The target was a DUF4440 domain-containing protein from Pseudomonadota.

Target sequence: MDDRQTIVRANVLKAAVEDLLNNRQLSVEEAMDRHFSPDFRQCTNGFREDRTAVSERIVQLREDLQHATFVVRDEFCCGNRYAQRHTIALAMRHGPALALNVYVFAERDADGRFLWIDEAVHPAAVA

Starting binder sequence: DEFEEKIEEYKEAARRIFEEKGADLSIVEEMFKVIEEQGDPEEAEHLLKYYFIIFGRPVEDFEEELEE

This is the structural model for those sequences.
């Protein structure tokens, strides 16, 4: 009857990263539960991680992070498949700022949570 | 100078780790280009640790390399 999709299709990864890195009212686990499958897996530059490992390094990053600025460059959805490109700048409390260029392929479940992310992350110069 | 020698040691260790994982070694060159531009050893060391957190590598893999 009605085949419209109600899953969010814009700023999908941006919303997840905002909750993970900038939303101090959420624990990392709460942010992960909102945006990622319980079975979530990630591959970053060839390094594979399960959900627990991803959560742990985000906890680690939050310890020194002041703010993340996430700018979407391209974003595409086709069914449950997802592709995205962004830049992200990290302002750090006790060290220099850094910037990254990121290219993402992913799949989302029926609830819109990420099942897996495969990403390439490249350092960028900080302006 | 002593800073440049230290950075080369870190770069060699990073190359070995990336090679073991089958990753593109050009990422190491890109990473160290930014790190070398710092000119301050303490900030360079912070950047290195930040990159390893972001790339999903345990920082512990480099703890022995970063200490005496």

All structures and binding outcomes described here were computed, with no experimental measurement behind them.

With the binder's glutamate 30 changed to lysine, methionine 31 to isoleucine and leucine 47 to glycine, predicted association deteriorated sharply from that of the starting design. No reliable pose emerged. Glu30 had hydrogen-bonded to the target's His122, and Leu47 had rested on its Pro96 and Leu98, so both the charge reversal and the removal of a hydrophobic side chain were plausible causes.

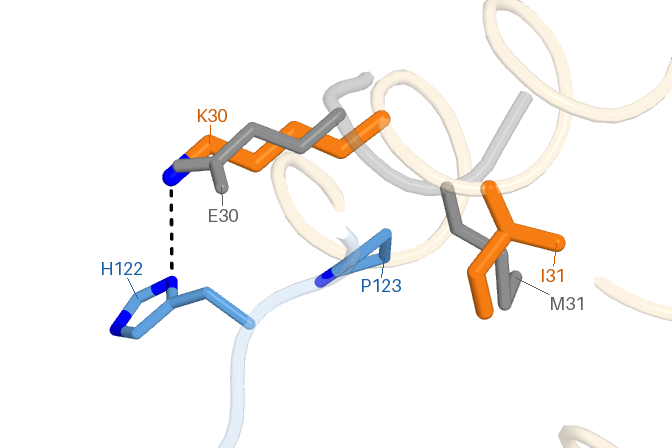
Glutamate 30 to lysine and methionine 31 to isoleucine near target His122 and Pro123, with old side chains gray, new ones orange and target residues blue. Dashes in these pictures mark polar contacts in a single prediction; the text counts only contacts that most of the models share.

Given methionine 31 to arginine and isoleucine 54 to methionine, the binder was expected to bind far worse. Its placement became uncertain. Met31 had only grazed the target's Pro123, whereas Ile54 had sat against its Leu90, Leu98 and Leu100, a patch that may favor a compact, branched side chain.

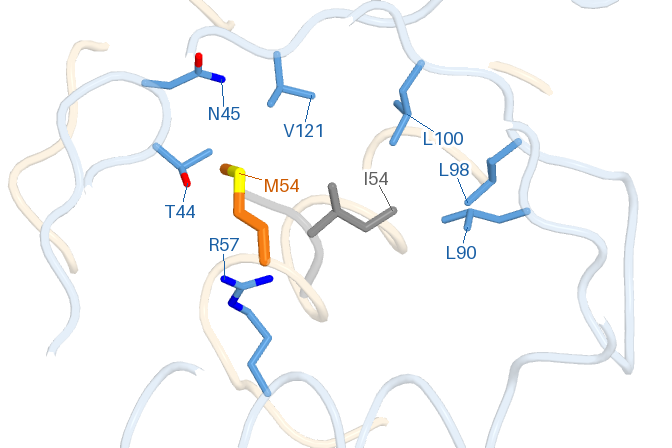
Isoleucine 54 to methionine near target Arg57, Leu90, Leu98 and Leu100.

Predicted affinity for the mutant combining glutamine 38 to methionine, glutamate 43 to threonine and leucine 47 to phenylalanine fell steeply. All three original residues had touched the target's Pro96, Gln38 only faintly. A rigid ring may have fitted poorly in place of Leu47, but no dependable pose was available to show this.

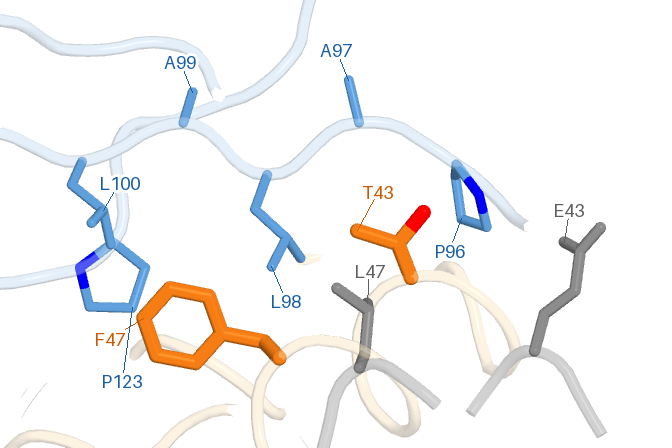
Leucine 47 to phenylalanine and glutamate 43 to threonine near target Pro96 and Leu98.

The mutant carrying methionine 31 to asparagine and glycine 56 to asparagine was predicted to lose much of its affinity. It could not be placed with confidence, a result that the marginal contacts of the original residues did not explain. Gly56, in the loop after the binder's third helix, may have allowed a turn that other residues make less easily.

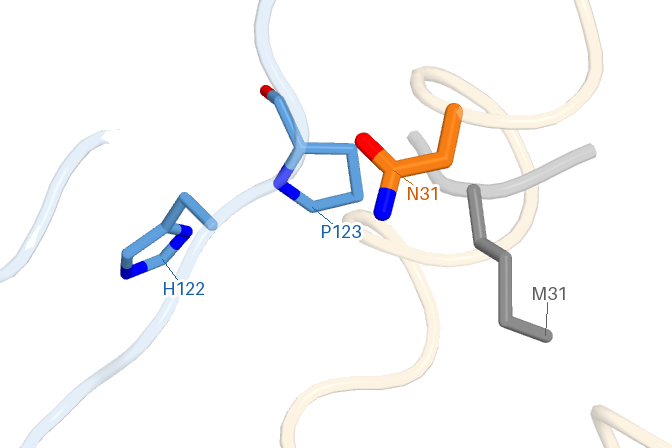
Methionine 31 to asparagine, overlaid on the earlier design's pose, near target His122 and Pro123.

With alanine 23 to tyrosine, glutamate 30 to tyrosine and glutamate 43 to phenylalanine, modelled association weakened greatly. Again no trustworthy complex formed. Bulky rings replaced residues near the target's Asn45, His122 and Pro96, respectively, and either crowding or the loss of the Glu30 carboxylate could have contributed.

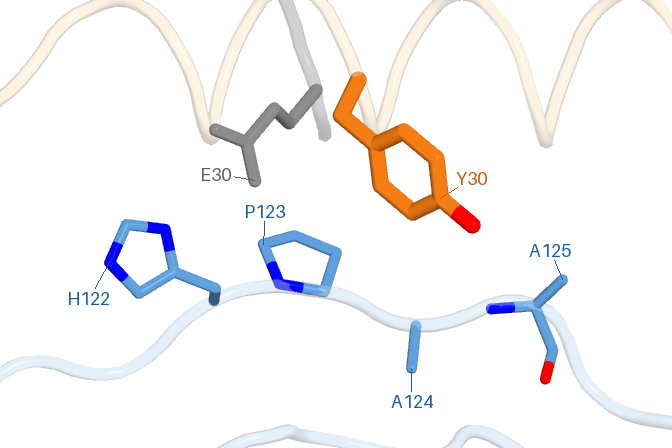
Glutamate 30 to tyrosine, overlaid on the earlier design's pose, near target His122 and Pro123.

On receiving lysine 21 to leucine, glutamate 43 to lysine and leucine 47 to isoleucine, the binder was expected to bind worse. Leu21 scarcely reached the target's Phe47, against which lysine had packed, and Ile47 kept the target's Pro96 but lost Leu98. The Glu30 hydrogen bond and some packing by the binder's Tyr51 and Ile54 also disappeared, suggesting a general loosening.

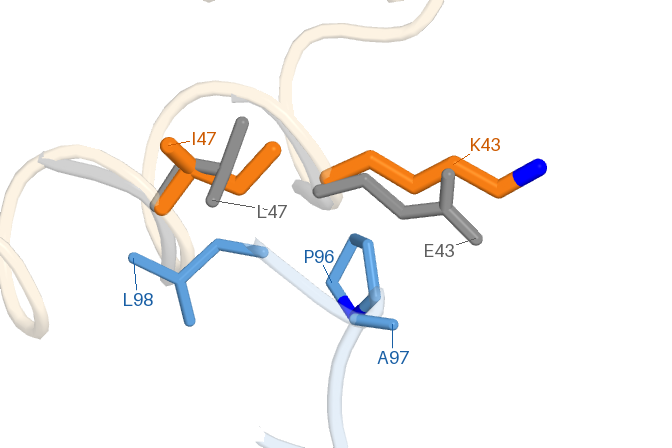
Leucine 47 to isoleucine and glutamate 43 to lysine near target Pro96 and Leu98.

Predicted affinity for the glutamine 38 to isoleucine, tyrosine 50 to tryptophan and tyrosine 51 to glutamate mutant dropped markedly. The pose was unresolved. Tyr50 had hydrogen-bonded to the target's Asp64 and Gly95 backbone, and Tyr51 had covered its Leu98, Leu100 and Pro123, a nonpolar surface presumably ill-suited to a carboxylate.

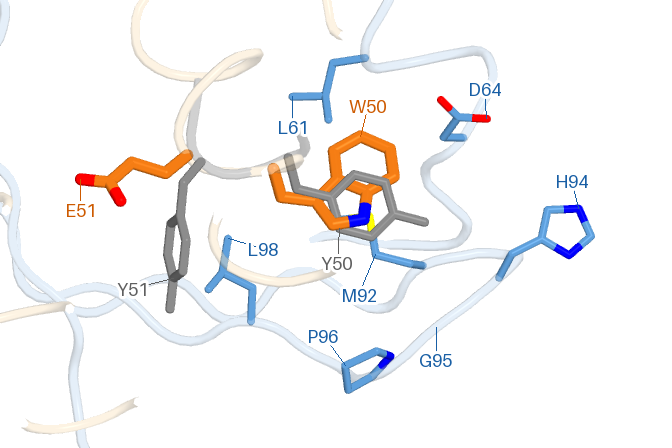
Tyrosine 50 to tryptophan and tyrosine 51 to glutamate near target Asp64, Met92, Gly95 and Leu98.

The mutant with glutamine 38 to valine, glutamate 43 to aspartate and tyrosine 50 to phenylalanine lost predicted affinity. Phe50 still lay against the target's Asp64, Met92 and Leu98 but, lacking a hydroxyl, made none of the tyrosine's hydrogen bonds. The binder's His46 also lost its bond to the target's His94 backbone. These polar losses offered a likely explanation.

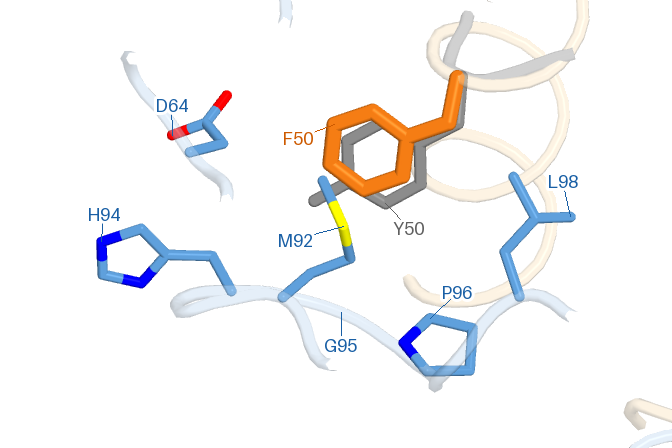
Tyrosine 50 to phenylalanine near target Asp64, Met92, Gly95 and Leu98.

With glutamate 43 to aspartate, histidine 46 to phenylalanine and tyrosine 50 to histidine, predicted association improved. This mutant became the running best, and all three substitutions were carried forward. His50 preserved the hydrogen bond to the target's Asp64, while Phe46 traded a backbone hydrogen bond for broad packing on its Asp64, Met92, His94, Gly95 and Pro96. The binder's Lys49 gained a salt bridge to Asp64, and its Ile17 reached the target's Phe47. Since Asp43 also occurred in the preceding mutant, the pair at 46 and 50 seemed the likelier source of the gain.

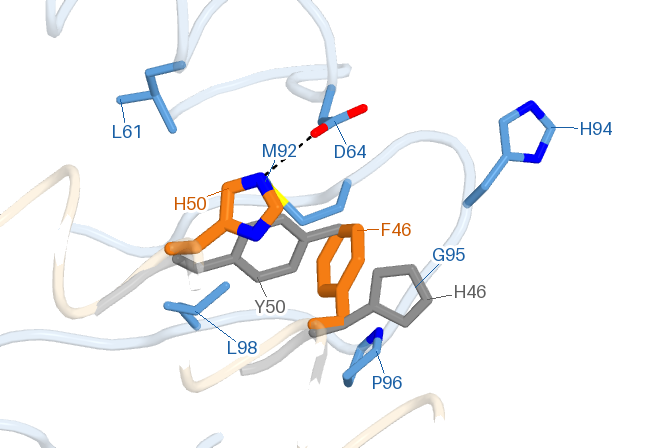
Tyrosine 50 to histidine and histidine 46 to phenylalanine near target Asp64, Met92, His94, Gly95 and Pro96.

When the running best was given leucine 25 to proline, phenylalanine 46 to tyrosine and leucine 47 to alanine, it was expected to bind much worse. Tyr46 lost the target's Asp64 and His94, Ala47 only brushed Leu98, and the new Lys49 and Ile17 contacts vanished. Pro25, away from the target, may also have disturbed the binder's second helix.

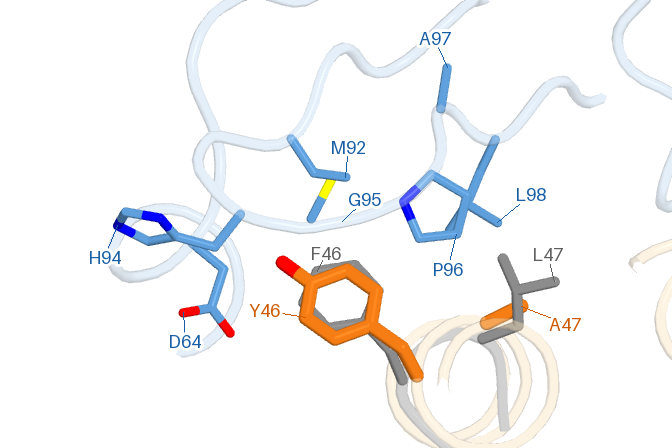
Phenylalanine 46 to tyrosine and leucine 47 to alanine near target Asp64, His94, Pro96 and Leu98.

Predicted affinity for the aspartate 43 to lysine and tyrosine 51 to tryptophan mutant declined steeply. Lys43 still met the target's Pro96, but Trp51 lost Leu100, perhaps because its larger ring system could not settle as tyrosine had. An effect of the charge reversal could not be excluded.

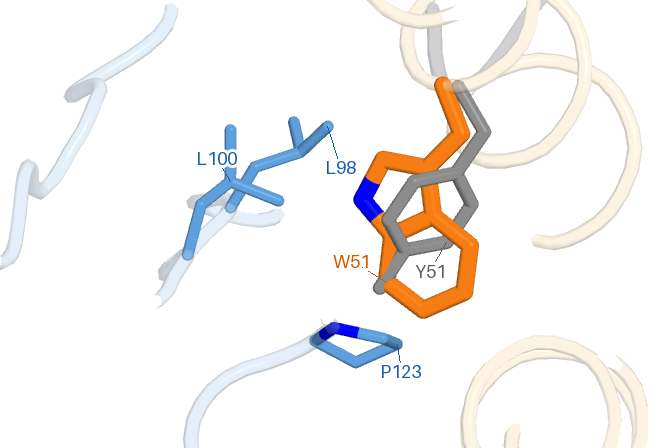
Tyrosine 51 to tryptophan near target Leu98, Leu100 and Pro123.

The mutant bearing aspartate 43 to isoleucine, tyrosine 51 to phenylalanine and isoleucine 54 to glutamine suffered a large predicted loss of affinity. Ile43 and Phe51 kept their predecessors' contacts. Gln54 lost the backbone hydrogen bond to the target's Arg57 and set a polar amide against its Leu90 and Leu100, probably a costly burial.

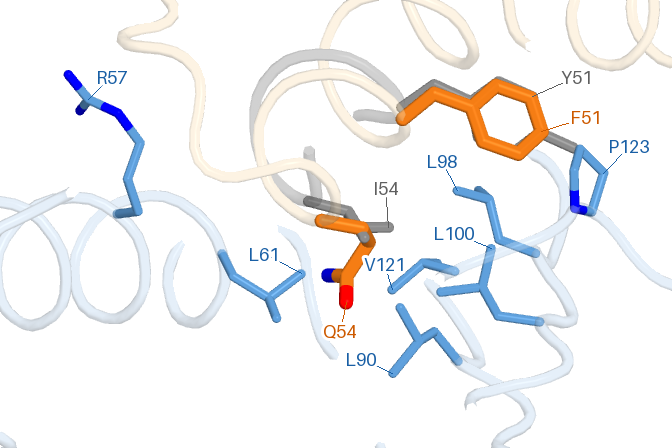
Isoleucine 54 to glutamine and tyrosine 51 to phenylalanine near target Arg57, Leu90, Leu100 and Pro123.

With glutamate 30 to leucine, glutamine 38 to methionine and glycine 56 to asparagine, computed association deteriorated severely. No credible pose remained. Leucine could not reproduce the hydrogen bond to the target's His122, although both accompanying substitutions had also appeared in earlier mutants that lacked a reliable pose.

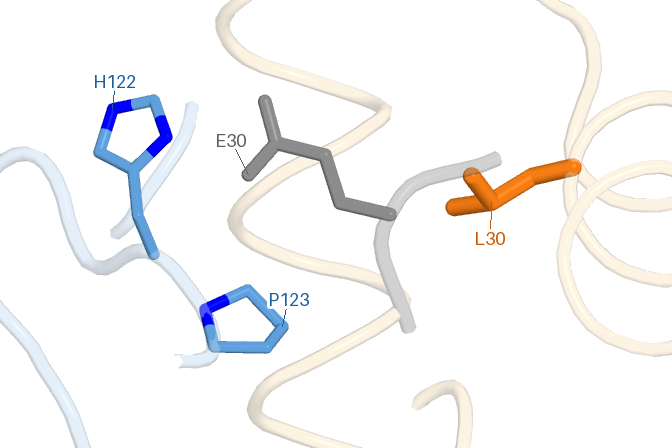
Glutamate 30 to leucine, overlaid on the earlier design's pose, near target His122 and Pro123.

Given alanine 14 to serine and lysine 21 to histidine, the binder was expected to bind better, and both substitutions entered the running best. Ser14 made no lasting target contact. His21 packed on the target's Phe47 as lysine had, its ring perhaps a better match for an aromatic partner. The binder's Ala23 now met the target's Gly46, its Asp24 formed a backbone-to-backbone hydrogen bond with Asn45, and its Met31 settled on Pro123.

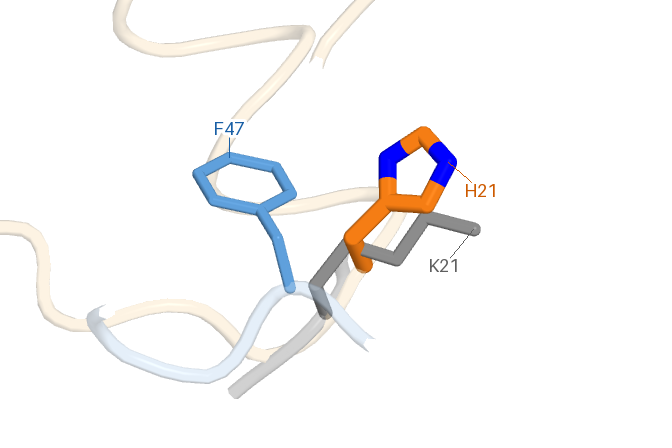
Lysine 21 to histidine beside target Phe47.

Predicted affinity for the glutamate 29 to aspartate, glutamate 65 to tyrosine and glutamate 68 to glutamine mutant rose, making it the running best. These positions, in the binder's second helix, fourth helix and C-terminus, had no steady target contact before or after. The contacts therefore did not explain the gain, which may have reflected reduced negative charge or an effect on the fold.

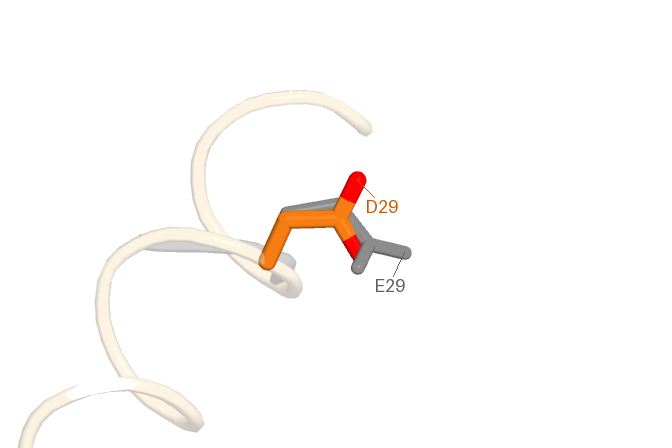
Glutamate 29 to aspartate, with no target residue close enough to be drawn.

The glutamate 8 to lysine and tyrosine 51 to phenylalanine mutant was predicted to lose affinity. Position 8 lay outside the interface, and Phe51 retained the target's Leu98, Leu100 and Pro123. The only evident loss was the packing of the binder's Met31 on Pro123.

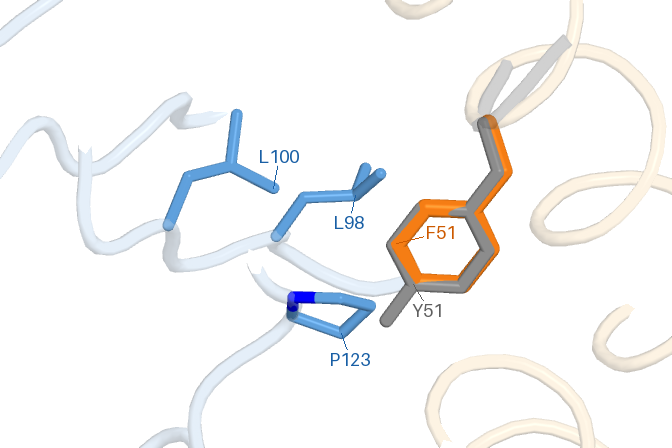
Tyrosine 51 to phenylalanine near target Leu98, Leu100 and Pro123.

With phenylalanine 18 to tyrosine, glutamate 30 to tryptophan and phenylalanine 55 to glutamate, modelled association worsened greatly. The pose shifted, and the binder's Tyr18, His21 and Ala23 all lost contact with the target's Phe47. Trp30 touched the target's His122 without hydrogen-bonding to it. Glu55 gained a hydrogen bond to the target's Asn45 but abandoned Val121 and Pro123, apparently a poor exchange for hydrophobic packing.

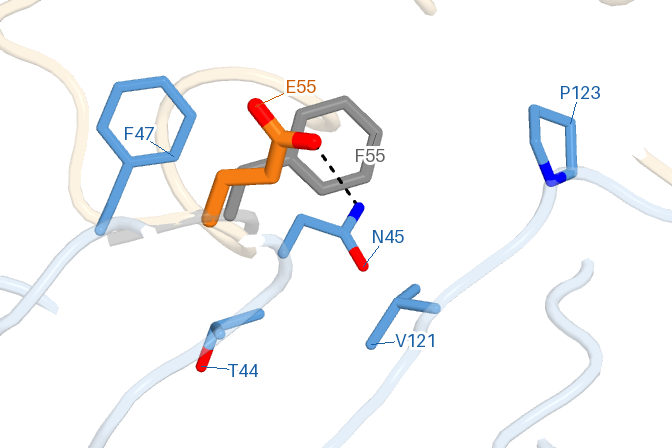
Phenylalanine 55 to glutamate near target Asn45, Phe47, Val121 and Pro123.

After isoleucine 17 to glycine, lysine 49 to arginine and isoleucine 54 to phenylalanine, the binder was expected to bind far worse. Gly17 hardly reached the target's Phe47, and Arg49, though still positive, did not keep the salt bridge to Asp64. Phe54 added contact with the target's Leu61 but lost the backbone hydrogen bond to its Arg57, possibly because the ring displaced the helix end.

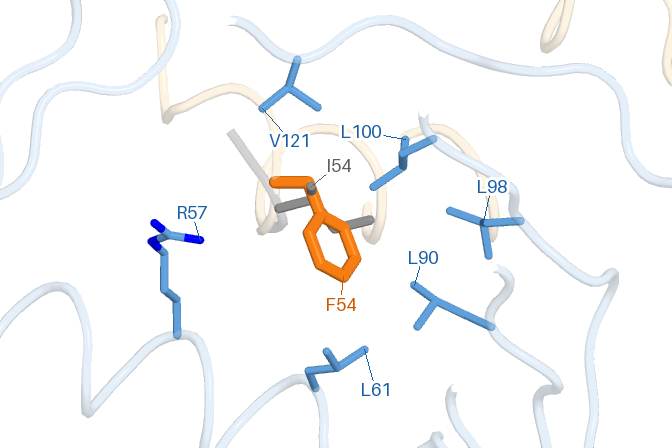
Isoleucine 54 to phenylalanine near target Arg57, Leu61, Leu90 and Leu100.

Predicted affinity for the glutamine 38 to leucine and tyrosine 51 to phenylalanine mutant went down. Leu38 grazed the target's Pro96 as glutamine had, and Phe51 kept the tyrosine's partners, so the contacts gave no explanation. Every mutant containing Phe51 had fared worse, suggesting a role for the hydroxyl, although this substitution was never tested alone.

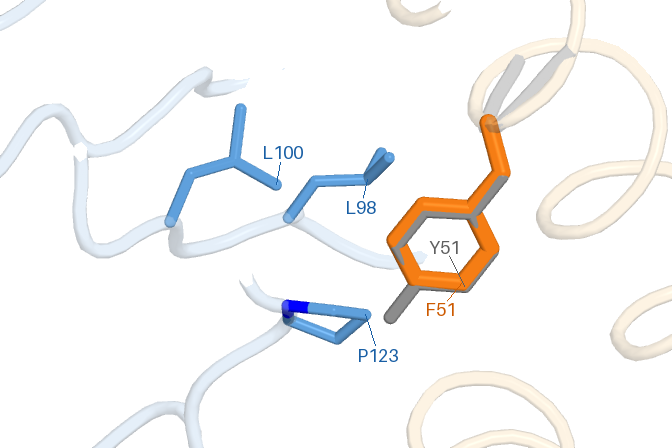
Tyrosine 51 to phenylalanine beside target Leu98, Leu100 and Pro123.

The best design overall thus carried Ser14, His21, Asp29, Asp43, Phe46, His50, Tyr65 and Gln68. Its interface was modelled with confidence, and it was predicted to bind far better than the starting design.

Final binder sequence: DEFEEKIEEYKEASRRIFEEHGADLSIVDEMFKVIEEQGDPEDAEFLLKHYFIIFGRPVEDFEEYLEQ

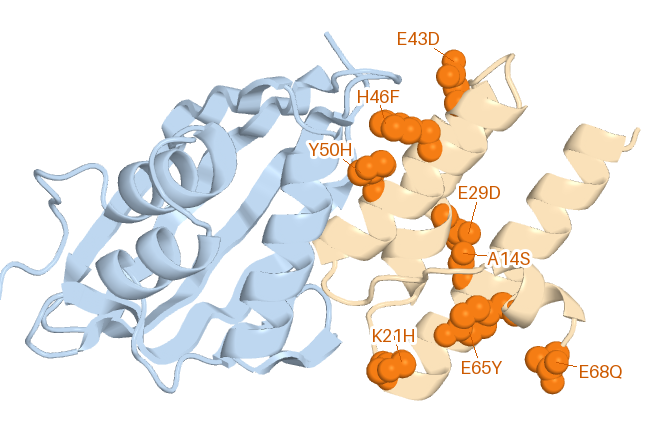
The final complex, with the target pale blue, the binder pale orange and side chains that differ from the start shown as orange spheres.

Taken together, the predictions favored a binder whose third helix covered the target's nonpolar surface with closely fitted side chains: Leu47 on Pro96 and Leu98, Tyr51 on Leu98, Leu100 and Pro123, Ile54 on Leu90 and Leu100, and Phe55 on Phe47, Val121 and Pro123. Beside this core they favored phenylalanine at binder position 46, spread over the target's Met92 and His94 to Pro96, with a hydrogen-bonding ring at 50 and lysine at 49 engaging its Asp64. The backbone of the binder's Ile53 and Ile54 hydrogen-bonded to the target's Arg57. On the flanks, the preferred arrangement had the binder's Glu30 bonded to the target's His122, and its Ile17, Phe18 and His21 gathered around the target's Phe47.

The predictions disfavored mutants that resized or reshaped the binder's Leu47 or Ile54, replaced its Tyr51, put charged or polar side chains on the hydrophobic patch, gave up the polar bonds to the target's Asp64 or His122, or replaced the binder's Gly56. Because every mutant combined substitutions, these preferences remained inferences about individual positions.